Q: The target is a DUF2190 family protein from Vibrionaceae: MRLLATNENLTLTAPSGGVQYGVPLKMGVVLVIPAMTVAEGQPFTGEVQGVFVGFPLKDGDTPNYAGEYAYFDSAASEFTLTKLTAPDDKPVGAFITEHETQALYVPGIL

The starting design is a 71-residue minibinder: SSEQELEAAVNNYLKRRKKGKGKKNFTYNLKNLGFSEKEIEEIIKKVKSMSKKELQKFIQELKKILRKKQQ

Backbone model:
Amino acid sequence: MRLLATNENLTLTAPSGGVQYGVPLKMGVVLVIPAMTVAEGQPFTGEVQGVFVGFPLKDGDTPNYAGEYAYFDSAASEFTLTKLTAPDDKPVGAFITEHETQALYVPGIL
Amino acid sequence: SSEQELEAAVNNYLKRRKKGKGKKNFTYNLKNLGFSEKEIEEIIKKVKSMSKKELQKFIQELKKILRKKQQ
Repeated sequence: MRLLATNENLTLTAPSGGVQYGVPLKMGVVLVIPAMTVAEGQPFTGEVQGVFVGFPLKDGDTPNYAGEYAYFDSAASEFTLTKLTAPDDKPVGAFITEHETQALYVPGIL
Repeated sequence: SSEQELEAAVNNYLKRRKKGKGKKNFTYNLKNLGFSEKEIEEIIKKVKSMSKKELQKFIQELKKILRKKQQ
């Protein structure tokens, strides 16, 4: 077994409707944050793990950023503290504080 | 970068406002980038009536404003 690459991003094909820079989506079970805006069928760079700021949080949710589970509501295109039902029932990461910055930690698919 | 955060914030707001959501989160993100409450109200008002093409131009205008705030 050998490491082929370290991969915090993927080259993916934009699904129906295209992708927009910084607008998260699910591609299957993978949470993807586009690093560019492209039309449907075009290749794009998608971030699939990392620590993010400026993410779309559900209005009225108030995370403590203390390592709580984060869920992604794919129909609403927003992150939430609230556990959802299938297909969005598994957490996508955690709300954390990094260097005094409130952030979303996305470890990649589990 | 601050300009990338601005673009992402606008794009997320445009997607979420179609469902009557996202104003609070958008306001928070713009405040963190250094926009005043008055500037944010004007941005939301303008974005409300813009076409997709107009919004692309407006994002570039907002990036210029952000560059000046960082000088």

Where do they meet?

A: The binder's first helix lies across target Gln20 to Val23 and reaches Pro56 and the stretch from Ala75 to Glu78. The following loop and the start of its second helix meet the target loop bearing Pro56 and Asp59. All structures and outcomes here are predictions, with no measurements behind them. Each design is compared with the baseline, the best design so far.

Q: What happens on editing binder asparagine 12 to valine?

A: The design scores below the baseline. In the first helix, Asn12 rests against target Val23 and Pro56 and hydrogen-bonds to the backbone of Gly22. Valine keeps the packing, but its side chain cannot make that bond, which probably explains the loss.

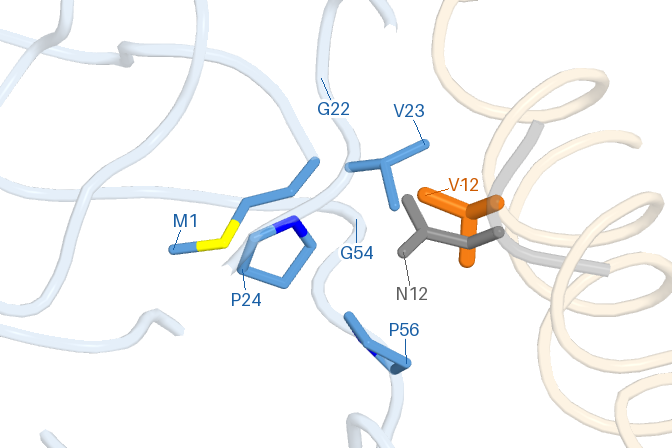
Binder asparagine 12 to valine, with the old side chain gray, the new one orange, and target residues including Gly22, Val23 and Pro56 blue. Only one of the repeated predictions is pictured each time, with dashes for its possible hydrogen bonds; the text follows the consensus of the predictions, so the two can differ.

Q: And asparagine 25 to methionine?

A: Predicted affinity falls sharply. Asn25, early in the second helix, sits against target Pro56. With methionine the binder cannot be placed reliably, so a poor fit for the longer side chain is only an inference.

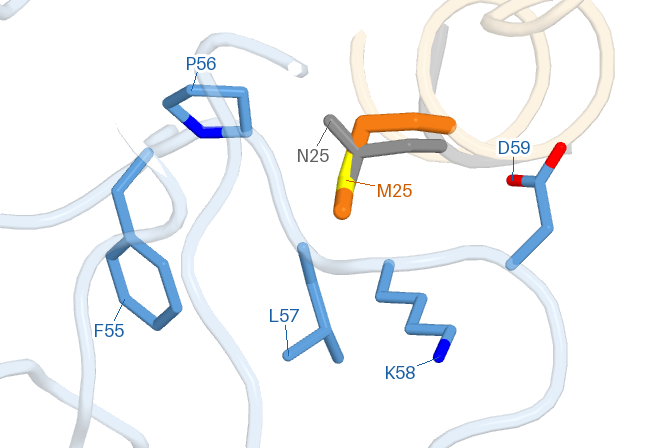
Asparagine 25 to methionine, overlaid on the earlier pose beside target Phe55 to Asp59.

Q: What about glutamate 5 to valine?

A: It is predicted to be very harmful. Glu5, in the first helix, only grazes target Val53, and the variant has no dependable binding arrangement. So faint a contact does not explain so large an effect.

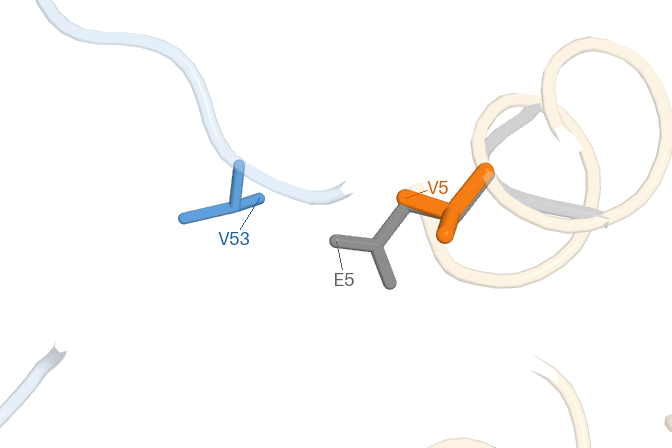
Glutamate 5 to valine, overlaid on the earlier pose near target Val53.

Q: How does asparagine 25 to histidine fare?

A: It scores far below the baseline. Where asparagine lies against target Pro56, histidine leaves the binder's placement uncertain. Like methionine, the ring may be too large for this spot.

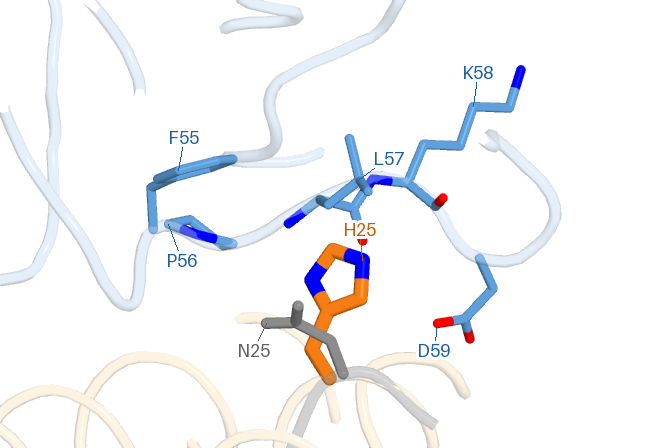
Asparagine 25 to histidine, superimposed on the earlier pose with target Phe55 to Asp59.

Q: Suppose one design combines glutamine 4 to glutamate, arginine 17 to leucine and lysine 24 to glutamate?

A: Predicted affinity rises, and all three edits enter the baseline. In the first helix, position 4 stays against target Tyr21, while position 17 has no persistent contact before or after. In the second, Glu24 keeps lysine's packing against target Asp59 and adds a hydrogen bond to the Gly60 backbone, despite bringing like charges together.

Elsewhere, binder Asn25 gains a bond to the target's Phe55 backbone and binder Asn29 meets target Gly54, while binder Lys21 loses its salt bridge to target Glu78. No single edit can take the credit.

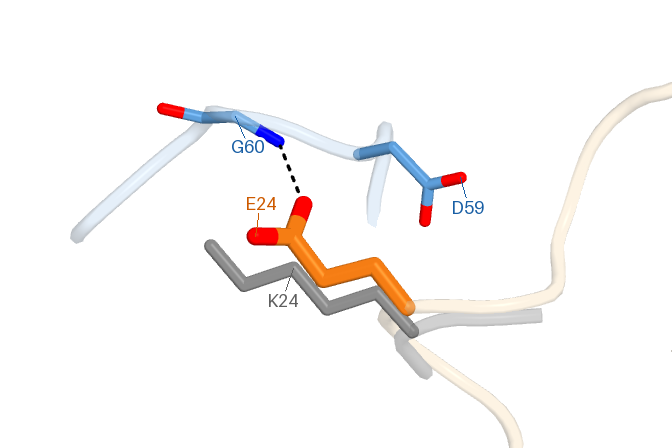
Lysine 24 to glutamate, with target Asp59 and Gly60.

Q: From there, what does asparagine 25 to glutamine do?

A: The design scores far below the new baseline. Asn25 hydrogen-bonds to the backbone of target Phe55 and Leu57, nestles against Pro56 and Leu57, and bonds through its own backbone to Asp59. Glutamine only brushes this loop, and binder Gly22 and Glu24 lose bonds to it too. The amide is the same, so the extra methylene probably spoils the spacing.

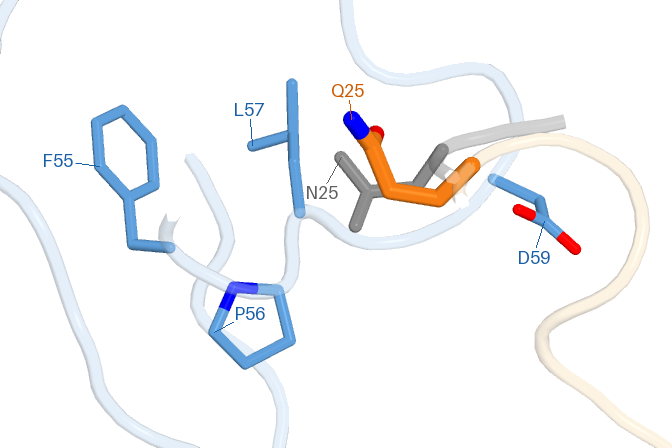
Asparagine 25 to glutamine, with target Phe55, Pro56, Leu57 and Asp59.

Q: What about alanine 8 to glycine, asparagine 11 to tyrosine and arginine 16 to histidine together?

A: The combination is predicted to be very harmful, and it yields no trustworthy complex. In the baseline's first helix, Ala8 touches target Tyr21 and Gly22, and Asn11 bonds to the Tyr21 backbone. Binder Arg16 lies against target Pro56, bonds to the Leu57 backbone and forms salt bridges with Asp59 and Glu78. Glycine may loosen the helix, tyrosine adds bulk, and histidine lacks arginine's reach and steady charge, but their effects cannot be separated.

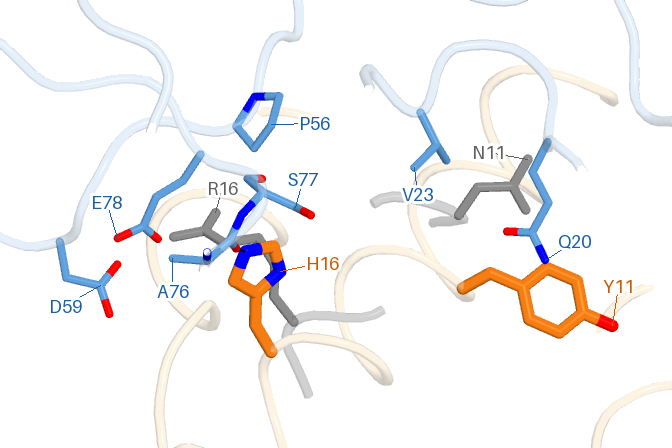
Arginine 16 to histidine and asparagine 11 to tyrosine, with target residues including Gln20, Pro56, Asp59 and Glu78.

Q: And lysine 15 to valine?

A: This edit is predicted to be helpful and is carried forward. Lys15, in the first helix, contacts target Val23 and Ser77. Valine keeps only Val23, and binder Ala8 loses touch with target Gly22. A compact nonpolar group may suit Val23 better than a flexible charged one, though the contacts alone do not explain the gain.

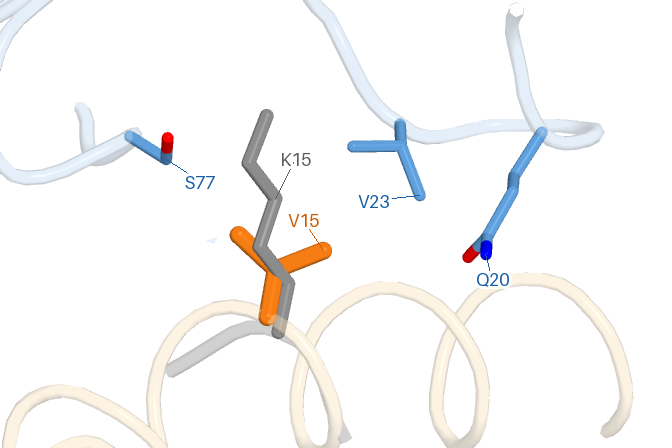
Lysine 15 to valine, with target Gln20, Val23 and Ser77.

Q: With Val15 in place, how does asparagine 25 to glutamine fare?

A: Predicted affinity again drops steeply. Asparagine's packing against target Pro56 and Leu57 and its bonds to Leu57 and Asp59 give way to glancing contacts. The backbones of binder Lys23 and Glu24 also release Asp59. Binder Lys21 regains its salt bridge to target Glu78, apparently without making up the difference.

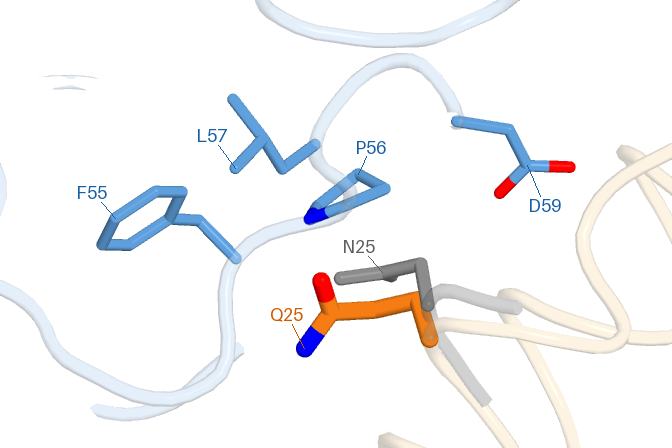
Asparagine 25 to glutamine, beside target Phe55, Pro56, Leu57 and Asp59.

Q: What about lysine 19 to valine?

A: It scores far below the baseline. Lys19, late in the first helix, hydrogen-bonds to the backbone of target Ala75. Valine makes no lasting contact, presumably because it is short and has no side-chain donor.

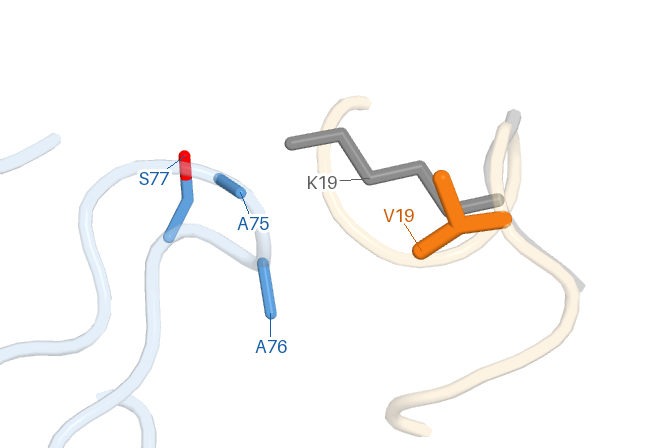
Lysine 19 to valine, with target Ala75, Ala76 and Ser77.

Q: And glutamate 24 to asparagine?

A: Predicted affinity falls a long way. Glu24 lies against target Asp59, bonds to it through its own backbone, and also bonds to the target's Gly60 backbone. Asparagine hardly reaches Asp59. Binder Lys23 loses its bond there and binder Arg16 leaves target Pro56, although binder Lys19 and Lys21 gain contacts. Relieving the like-charge pairing seems to be worth less than the hold on this loop.

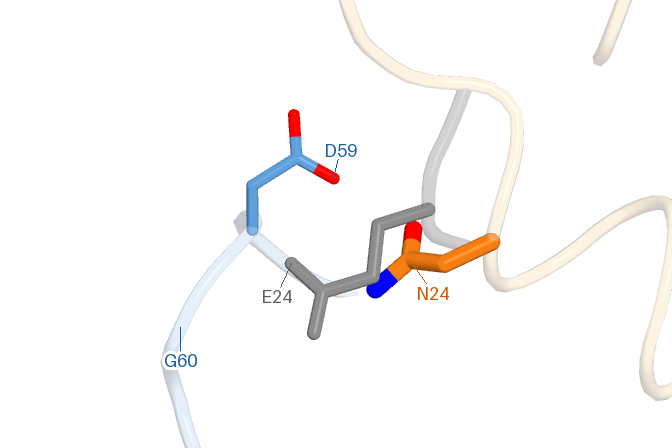
Glutamate 24 to asparagine, with target Asp59 and Gly60.

Q: What does asparagine 29 to glutamine do?

A: The design scores above the baseline and replaces it. Asn29, in the second helix, simply rests against target Gly54, whereas glutamine hydrogen-bonds to the backbone of Gly54 and Phe55. Here an extra methylene plausibly brings the amide within reach. Binder Lys19 also gains packing against target Ala75, while binder Glu5 loses contact with target Val53.

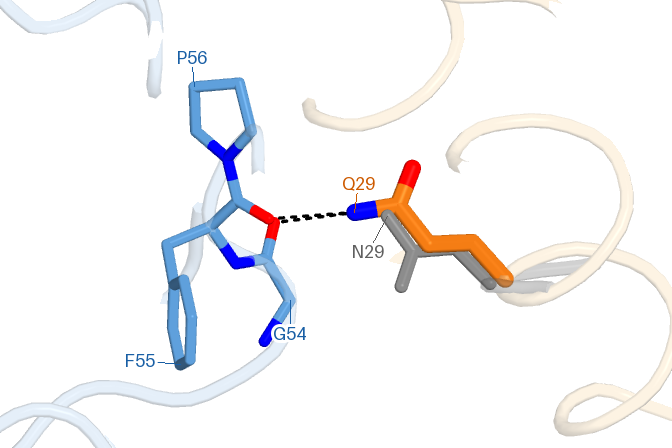
Asparagine 29 to glutamine, with target Gly54, Phe55 and Pro56.

Q: How about lysine 19 to glutamate?

A: That is predicted to be very harmful. Lys19 now lies along target Ala75 and Ala76 and bonds to the Ala75 backbone and to Ser77. Glutamate sustains none of this, probably because it is shorter and cannot donate a hydrogen bond. New contacts elsewhere, including binder Tyr28 with target Gln102, come alongside lost bonds to target Leu57 and Asp59.

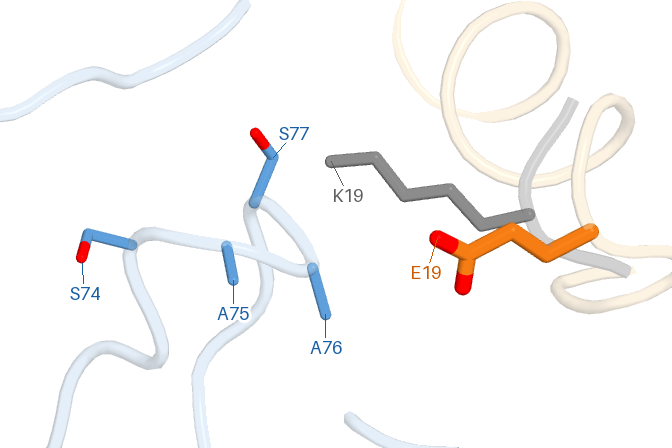
Lysine 19 to glutamate, with target Ser74 to Ser77.

Q: And glutamate 24 to tyrosine?

A: Predicted affinity falls. Tyrosine still leans on target Asp59 but lacks glutamate's bonds to Asp59 and Gly60, and binder Gly22 and Lys23 lose their backbone bonds to Asp59. Binder Arg16 trades the backbone of target Leu57 for that of Ser77. The ring may unsettle the way this turn seats.

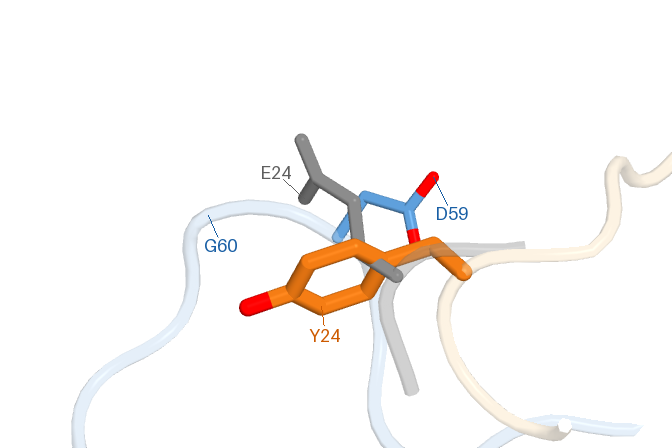
Glutamate 24 to tyrosine, with target Asp59 and Gly60.

Q: What about lysine 19 to asparagine?

A: It scores below the baseline. Lysine's contacts with target Ala75 to Ser77 shrink to a light touch on Ala75. Asparagine can donate hydrogen bonds, but it appears too short to deliver them here.

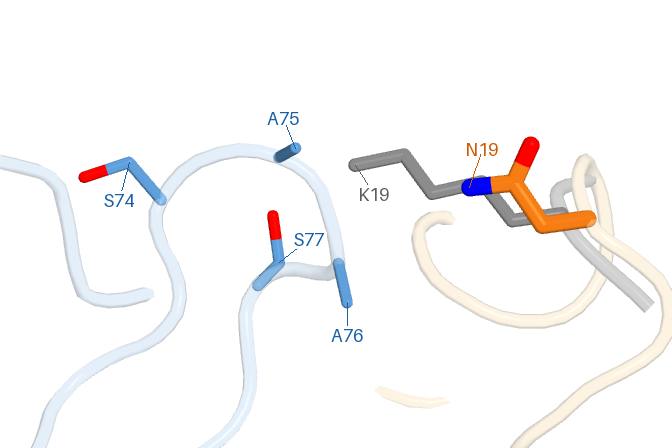
Lysine 19 to asparagine, with target Ser74 to Ser77.

Q: And glutamate 4 to arginine?

A: The edit is predicted to be harmless, scoring about level with the baseline, so Glu4 stays. Either side chain lies against target Tyr21, which suggests that this contact depends little on charge.

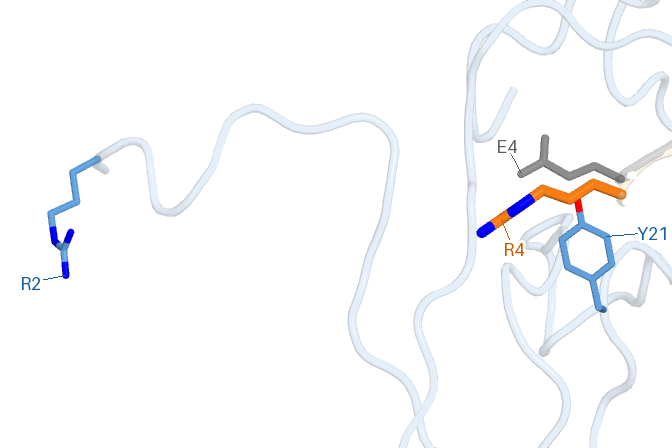
Glutamate 4 to arginine, with target Arg2 and Tyr21.

Q: With Gln29 present, what does lysine 19 to valine do?

A: Once more, predicted affinity falls sharply. Valine removes the long side chain that reaches target Ala75 to Ser77, and this time the binder's position is unresolved. That fits a need for both length and a donor.

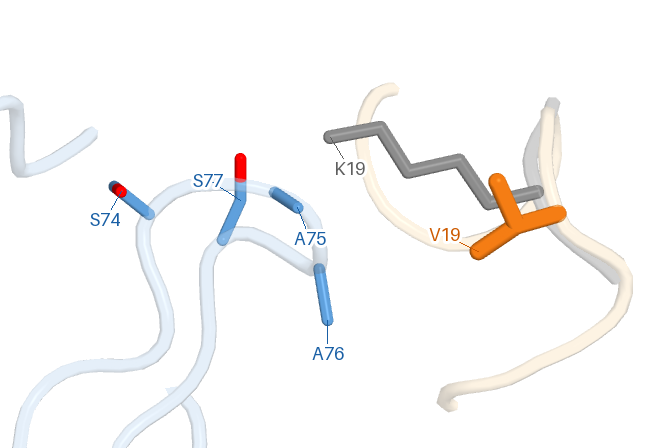
Lysine 19 to valine, overlaid on the earlier pose beside target Ser74 to Ser77.

Q: How does glycine 22 to asparagine fare?

A: It is predicted to be harmful. Gly22, in the binder's loop, bonds through its backbone to target Asp59. Asparagine also bonds to Asp59, but binder Lys23 and Glu24 lose their backbone bonds to it, and binder Arg16 shifts its bond from target Leu57 to Ser77. Glycine's flexibility may let the whole turn face Asp59.

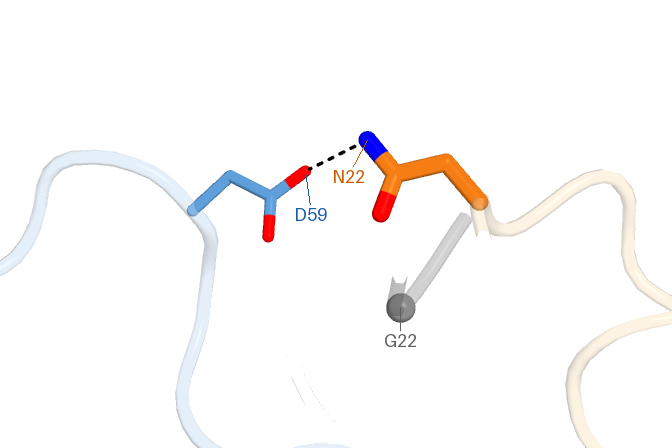
Glycine 22 to asparagine, with target Asp59.

Q: Which design is best overall?

A: It is this one: SSEEELEAAVNNYLVRLKKGKGKENFTYQLKNLGFSEKEIEEIIKKVKSMSKKELQKFIQELKKILRKKQQ

It scores far above the start and carries glutamine 4 to glutamate, lysine 15 to valine, arginine 17 to leucine, lysine 24 to glutamate and asparagine 29 to glutamine. Its interface is predicted with confidence.

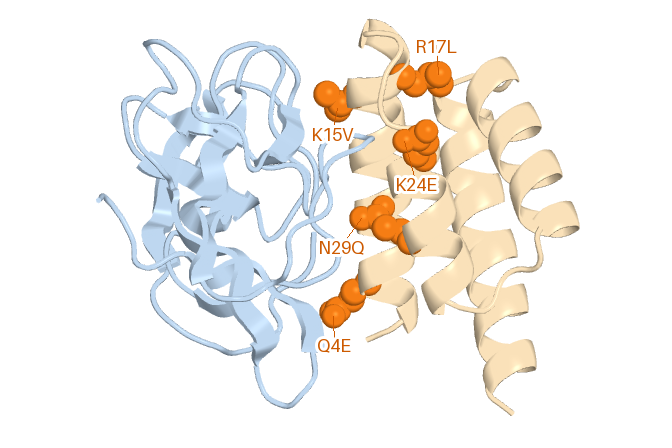
The whole final complex, with the target pale blue, the binder pale orange and side chains that differ from the start as orange spheres.

Q: So what does this target want from a binder?

A: The predictions favor hydrogen bonds to the target's backbone from side chains of well-matched length. Binder Asn12 serves target Gly22, Lys19 reaches target Ala75, Asn25 fits closely at target Leu57, and Gln29 extends to target Gly54 and Phe55. They also favor a turn whose backbone gathers around target Asp59, with glycine at binder position 22 and glutamate at 24.

Along the first helix, the preferred design sets nonpolar Val15 against target Val23, while position 4 accepts either charge beside target Tyr21. Binder Arg16 bridges target Asp59 and Glu78, though no design isolates its contribution.

The predictions argue against larger residues at binder position 25, shorter or acidic ones at 19, asparagine at 22, asparagine or tyrosine at 24, and valine at 12. They also disfavor valine at 5, a reminder that a residue with little target contact is not always free to change.